# Mutating a minibinder against a Chloroflexota cyclic nucleotide-binding protein

The target was a cyclic nucleotide-binding domain-containing protein from Chloroflexota, possibly a single domain of it. The binder was a 78-residue minibinder.

Target sequence: MSISIDLLKRVPLFANLEKDELAQIALICTEEKVSPNELVIEQNTTGTEMYIIADGSMDVFISGLNNSRSLVVLGRGQVIGEMALIDEGYRSASVRATNGEARLYRVESEDFYELCEKYNHIGYIVMRNLAVDVAFKLRHRNLAEL

Starting binder: MTEEEEDKKFTPKKMFKIIGQLLTGNPAGYNQLLKMGVPKEDAEKLRDVLQADNLDEKALDEVWDRIMKFHEEKEKAQ

Computed backbone of the complex, before any changes:
């Protein structure tokens, strides 16, 4: 089932893209259903995919020997794993569905790069949005992160 | 195509990786911009904007536009 344009419009990473550009992104999104408490991204592994949350909630957390700490809970229109676009795909935190079922759309980084080669403006806008978002997180992460 | 020609070629994948390197202070990002032919002053400006304590979005947009136009013109000249 293809991802809706209305959902893509809610994704900050895709802010200021045109409707026809969002339609191209929709073509490379693959739906995945996630069971309650199912782990989707595991801390200290690598991966090449990111996900857009369509429904449900996802807990971003880190685990130590005897405990885990939730960093943030994300919902519809938010993205997980987007760092795969800008590094070697290292996962610094784990992500799992909360107590309910979740619905995600998976995007492979290589598919996204190919899309940007065909539609340069998509790449320009997403690179800019990602840079702003990551810069902000790095500045505020210094005081709260491990 | 040779490895040296691939190093100079602009691709979105390379630019995403360069952004990440500049944001984290990895000098490979700056060096790759120079290998791709980006003028030194633009490469320095992009690095400085991305590494600033407070990101100036207007400054980012200005230098980003110059770099993208530079690459667009080089690609058309081939």
């Amino acid at each position: 089932m293809s991802i809706s344009i209305d959902l893509l419009k809610r994704v900050p990473l895709f802010a200021n893209l045109e409707k026809d550009e969002l339609a191209q992104i929709a073509l490379i999104c693959t739906e995945e259903k996630v069971s309650p408490n199912e782990l989707v991204i595991e801390q200290n592994t690598t991966g090449t995919e990111m996900y857009i949350i369509a429904d449900g909630s996802m807990d971003v957390f880190i685990s130590g020997l005897n405990n885990s700490r939730s960093l943030v809970v994300l919902g519809r229109g938010q993205v997980i794993g987007e760092m795969a676009l800008i590094d070697e795909g290292y996962r610094s935190a784990s992500v799992r569905a909360t107590n309910g079922e979740a619905r995600l759309y998976r995007v492979e980084s290589e598919d996204f790069y190919e899309l940007c080669e065909k539609y340069n403006h998509i790449g320009y806008i997403v690179m800019r949005n990602l840079a702003v978002d990551v810069a902000f997180k790095l500045r505020h992460r210094n005081l709260a992160e491990l | 195509m040779t490895e040296e020609e691939e190093d100079k070629k602009f691709t979105p994948k390379k630019m995403f990786k360069i952004i990440g390197q500049l944001l984290t202070g990895n000098p490979a990002g700056y060096n790759q911009l120079l290998k791709m032919g980006v003028p030194k002053e633009d490469a320095e400006k992009l690095r400085d904007v991305l590494q600033a304590d407070n990101l100036d979005e207007k400054a980012l947009d200005e230098v980003w536009d110059r770099i993208m136009k530079f690459h667009e013109e080089k690609e058309k000249a081939q």

The site was mostly helical. It included hydrophobic target residues such as L85, I86, F112, Y124, M127 and A131, along with the acidic D87, E110 and E117 and the basic R128 and R139. The starting binder, which served as the first running best, met this surface with helix 2, helix 5 and the loop preceding helix 5.

All structures and outcomes described here were predicted by computation, and none was measured in a laboratory.

## K17A

Binder K17, in helix 2, lay against target I86 and hydrogen-bonded to the backbone of target D87. The alanine mutant ranked about the same as the running best and was not kept. A17 only grazed target I86, which suggested that the lysine's contacts contributed little overall.

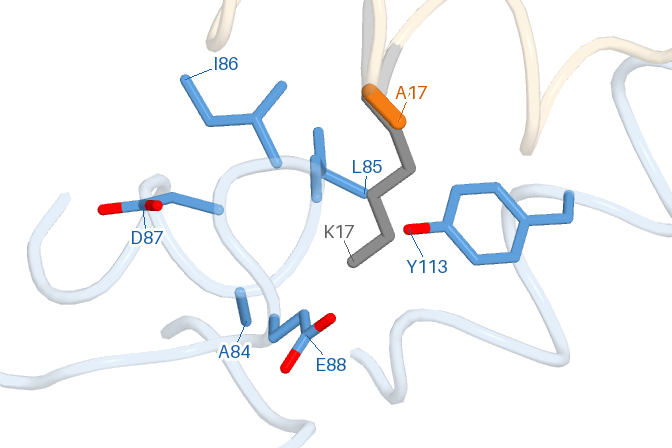
K17A, with the old side chain in gray, the new one in orange and target residues, including I86, D87 and Y113, in blue. Each close-up shows one of several predicted models, with close polar atoms joined by dashes; some don't hold up in repeat predictions, and the text doesn't count them.

## D53Y

Tyrosine replaced binder D53, a loop residue whose backbone hydrogen-bonded to target R139. The ranking hardly moved, and the aspartate stayed. Y53 rested against the arginine without the hydrogen bond, perhaps trading one modest interaction for another.

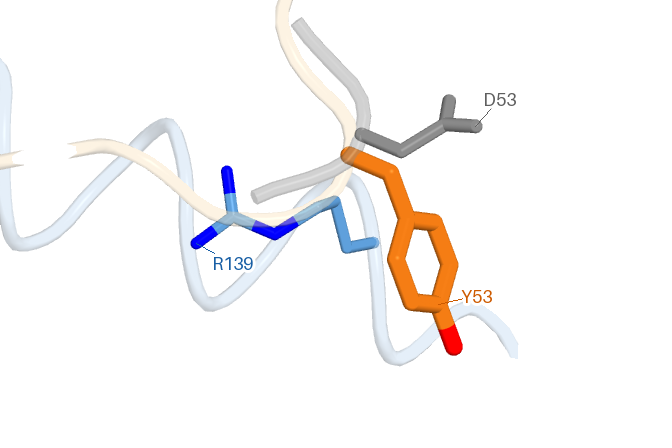
D53Y beside target R139.

## P12W

Binder P12, in helix 2, touched target C116 and E117. With tryptophan in its place the design ranked better and became the running best.

W12 kept those neighbors and extended to target N120, G123, Y124 and M127. It hydrogen-bonded to N120 and the backbone of C116, while its own backbone bonded to E117. Elsewhere, the backbone of binder L50 gained a hydrogen bond to target R139. The large indole probably covered surface that proline could not reach, and its ring NH may have suited a patch that mixed polar and hydrophobic groups.

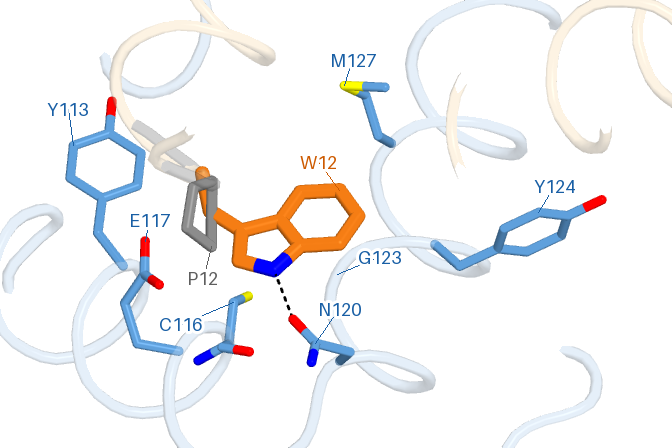
P12W among target C116, E117, N120, G123, Y124 and M127.

## F16Y

This mutation added a hydroxyl to binder F16, which sat in helix 2 among target L85, I86, F112, Y113, V126, M127 and L130. The mutant ranked roughly level with the running best, so phenylalanine was retained.

Y16 exchanged the L130 contact for one with target G123 and hydrogen-bonded to the backbones of G123 and M127. Binder D61 gained contacts with target Y124 and R128, but binder I19 left target A131 and binder M68 left target Y124. The new bonds may only have repaid those losses and the cost of putting a hydroxyl in a hydrophobic pocket.

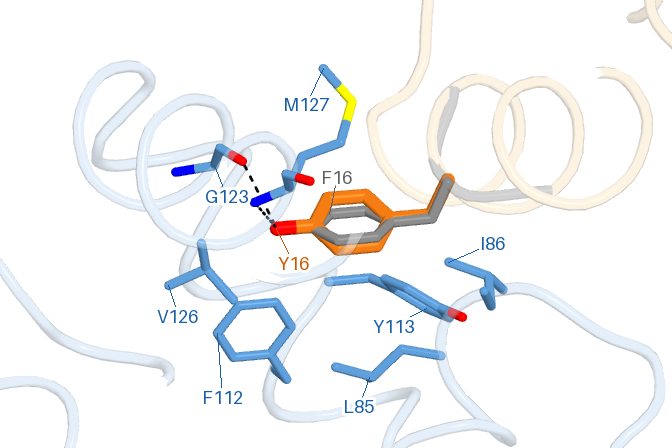
F16Y with target L85, I86, F112, Y113, G123, V126 and M127.

## T11I

Binder T11, in the loop before helix 2, made only glancing contact with target E117. Changing it to isoleucine left the ranking essentially unchanged, and the mutation was dropped. I11 was just as marginal at the interface, and binder I19 lost its contact with target A131. The position seemed too peripheral for extra hydrophobicity to count.

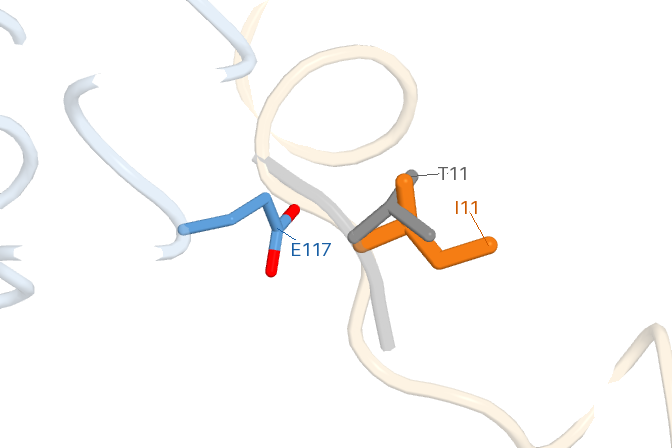
T11I near target E117.

## Q51L

In helix 4, binder Q51 hydrogen-bonded through its backbone to target R139. The leucine mutant ranked neither better nor worse and was set aside. L51 had no persistent contact with the target, so that hydrogen bond appeared dispensable.

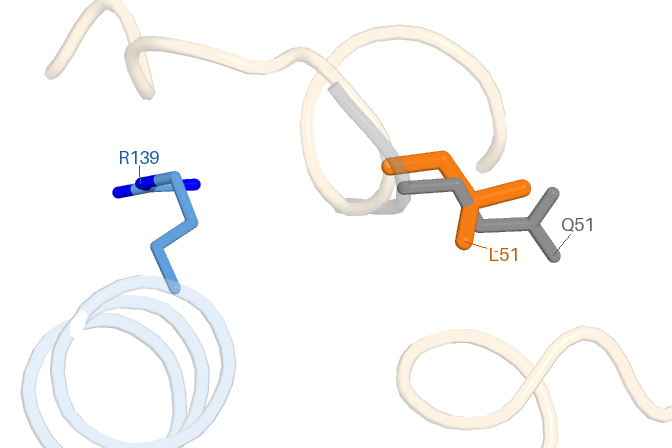
Q51L and target R139.

## L50W

Binder L50, also in helix 4 and also bonded through its backbone to target R139, was changed to tryptophan. This mutant ranked far worse, and the running best kept its leucine.

W50 touched target A131, and the surrounding interface rearranged. Binder M15, I19 and L55 lost their contacts with target M127, A131 and A135, respectively. Meanwhile binder L23 reached target A131, binder L60 met target R128, and the backbone of binder D53 bonded to target R139. The rigid, bulky ring probably crowded the area around A131 and displaced hydrophobic packing that the new contacts could not replace.

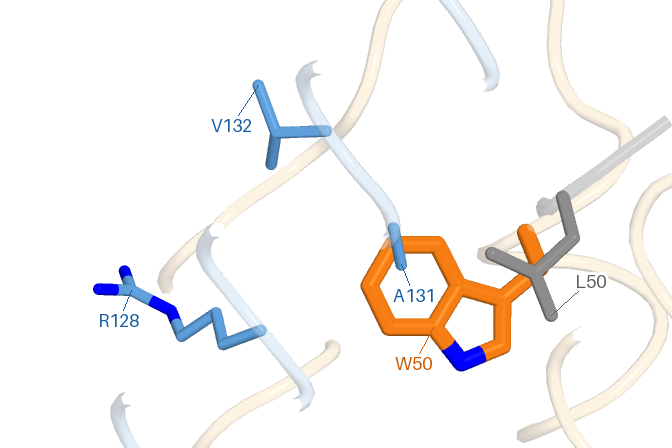
L50W with target R128, A131 and V132.

## L50M

Methionine was then placed at binder L50, where the leucine's link to the target was its backbone bond to R139. The result ranked on a par with the running best and was not carried forward. M50 preserved that bond and touched target A131 without disturbing other contacts. Reaching A131 thus seemed neither harmful nor useful in itself, and a slim, flexible chain apparently fitted where an indole did not.

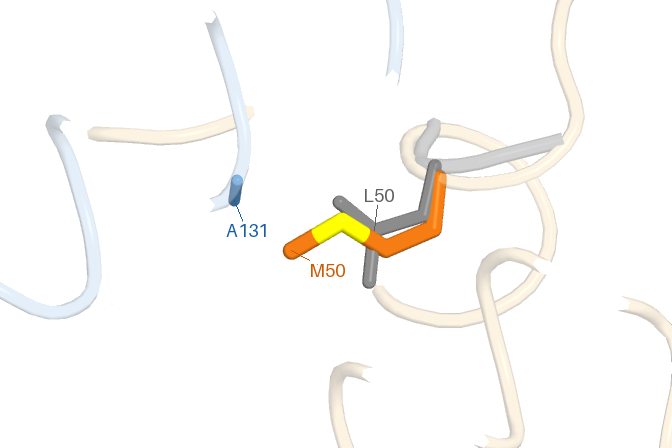
L50M beside target A131.

## A52S

Binder A52, in the loop after helix 4, was another backbone partner of target R139. Serine made no appreciable difference to the ranking, and alanine remained. S52 formed no lasting contact with the target. As with Q51L, an individual backbone bond to this flexible arginine seemed to matter little.

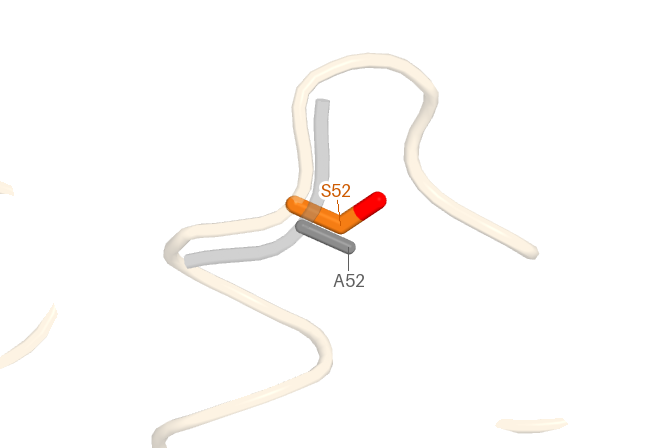
A52S, with no target residue near enough to be drawn.

## L60F

Phenylalanine replaced binder L60, a helix 5 residue that only brushed target R128 and V132. The mutant ranked about the same and was not adopted. F60 settled against target R128, A131 and V132, while binder E57 stopped packing against R128. The ring may have redistributed contact around the arginine with little net gain.

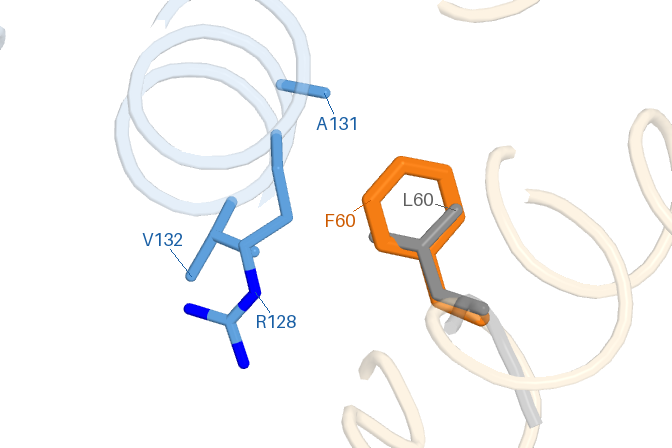
L60F facing target R128, A131 and V132.

## W64K

In the running best, binder W64 of helix 5 lay against target Y124 and M127. Its mutation to lysine produced a similar ranking, leaving the running best unchanged.

K64 contacted target Y124 and R128 but not M127. Binder L60 also met target R128, binder H71 hydrogen-bonded to target Y124, and binder L50 lost its bond to target R139. The indole appeared replaceable, possibly because the aliphatic stem of lysine supplied some of the same packing.

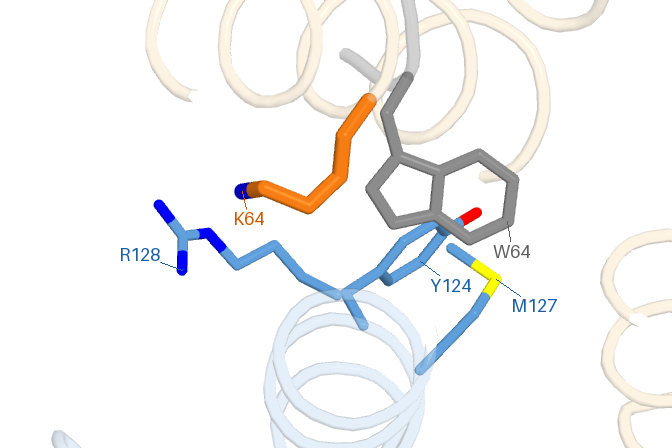
W64K with target Y124, M127 and R128.

## D65G

Binder D65, in helix 5, leaned on target Y124 and hydrogen-bonded to it. The glycine mutant ranked much like the running best and was not kept. G65 made only faint contact with the tyrosine. Since glycine also tends to destabilize helices, the unchanged ranking suggested that little depended on this aspartate.

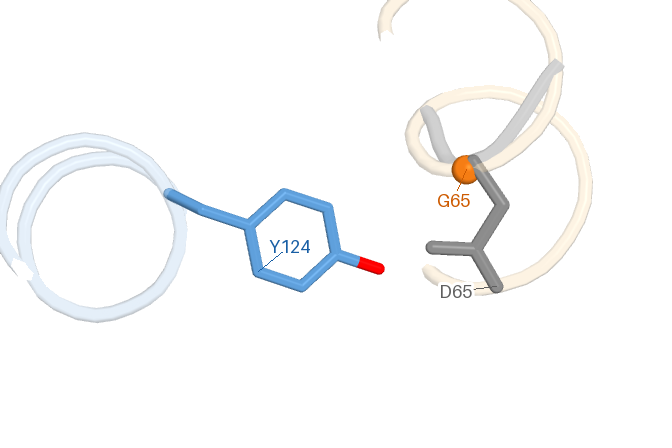
D65G next to target Y124.

## W64L

Leucine was substituted for binder W64, the helix 5 residue covering target Y124 and M127. The mutant ranked better, and W64L joined P12W in the running best.

L64 held both contacts and added target R128, while the backbone of binder D61 gained a hydrogen bond to target Y124. A compact hydrophobic side chain probably let helix 5 sit more snugly. Lysine had also reached R128, but it gave up M127 and brought a positive charge near the arginine, which could explain why it brought no gain.

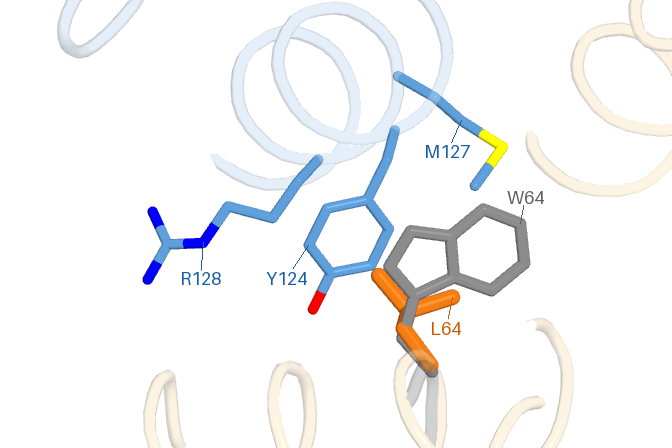
W64L with target Y124, M127 and R128.

## N54W

Binder N54, a loop residue with no consistent target contact, was mutated to tryptophan. The ranking stayed about where it was, and so the asparagine was retained. W54 reached target H140, but a ring on a loop at the edge of the site may have remained too exposed to help.

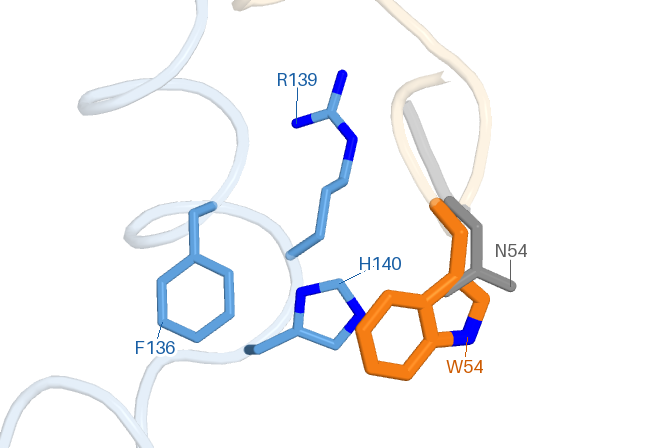
N54W near target F136, R139 and H140.

## E57D

Binder E57, in helix 5, formed a salt bridge with target R128 and lay along both R128 and V132. Shortening it to aspartate gave a comparable ranking, and the mutation was not taken forward. D57 kept the salt bridge but lost the packing, and the backbone bond from binder D61 to target Y124 disappeared. Neither loss seemed costly, which also hinted that this backbone bond was not the main benefit of W64L.

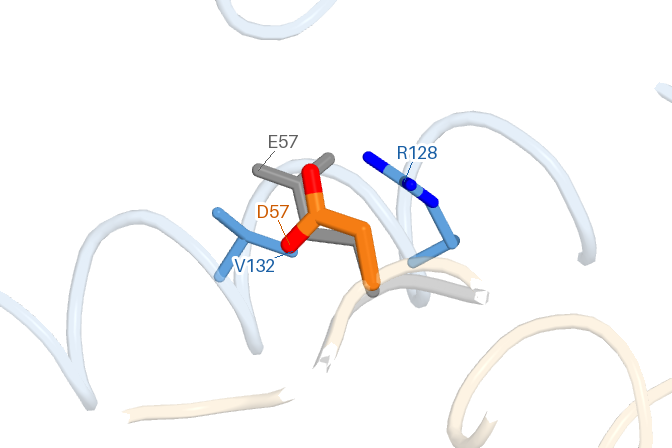
E57D with target R128 and V132.

## E57N

Asparagine at binder E57 removed the charge that paired with target R128 and shortened the chain that touched target V132. This mutant also ranked about the same, and glutamate stayed. N57 merely skimmed both residues, and binder L55 lost contact with target A135. The salt bridge appeared expendable, perhaps because binder D61 also paired with that arginine.

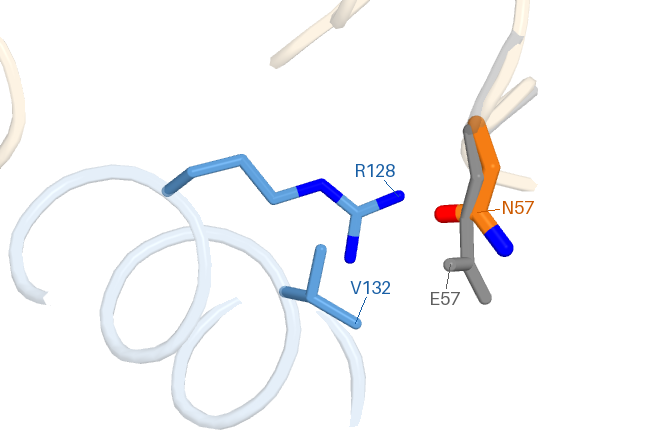
E57N with target R128 and V132.

## D65N

Binder D65, still hydrogen-bonded to target Y124, was changed to its neutral amide. The ranking showed no real change, and the running best stood. N65 scarcely reached the tyrosine. Together with D65G, this suggested that the hydrogen bond added little.

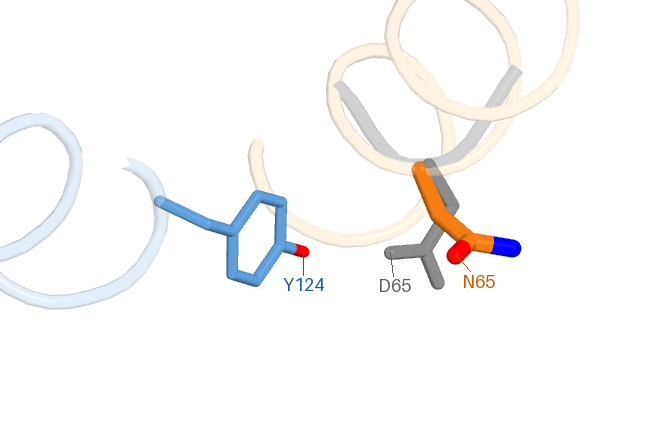
D65N next to target Y124.

## The design with P12W and W64L

The best design overall carried P12W and W64L. It ranked far better than the starting binder, and its interface was predicted with confidence.

Final binder: MTEEEEDKKFTWKKMFKIIGQLLTGNPAGYNQLLKMGVPKEDAEKLRDVLQADNLDEKALDEVLDRIMKFHEEKEKAQ

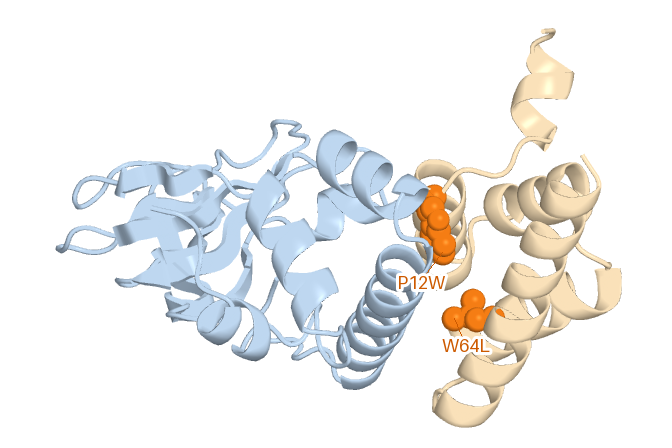
The whole final complex, with the target in pale blue, the binder in pale orange and the side chains of binder W12 and L64 as orange spheres.

## What the predictions favored

The predictions favored well-fitted hydrophobic side chains around target Y124 and M127. At binder position 12, that meant a large aromatic residue able to hydrogen-bond and to span the surface from target C116 to M127. At binder position 64, compact leucine was preferred to tryptophan, whereas lysine offered no advantage.

Binder F16 filled the hydrophobic pocket around target L85, F112 and V126, where an added hydroxyl gave no benefit. Binder M15, I19, L23, L55 and M68 completed the modelled nonpolar face, and binder K13 paired with target E110. These were never mutated, so their importance rested on contacts alone.

The polar contacts of binder K17, E57 and D65 could each be lost with little predicted effect, as could individual backbone bonds to target R139. Larger or more hydrophobic residues at binder positions 11, 51, 53, 54 and 60 brought no gain. The change to avoid was a bulky ring at binder position 50, where the predictions favored leucine or methionine, probably because these left the packing around target M127, A131 and A135 intact.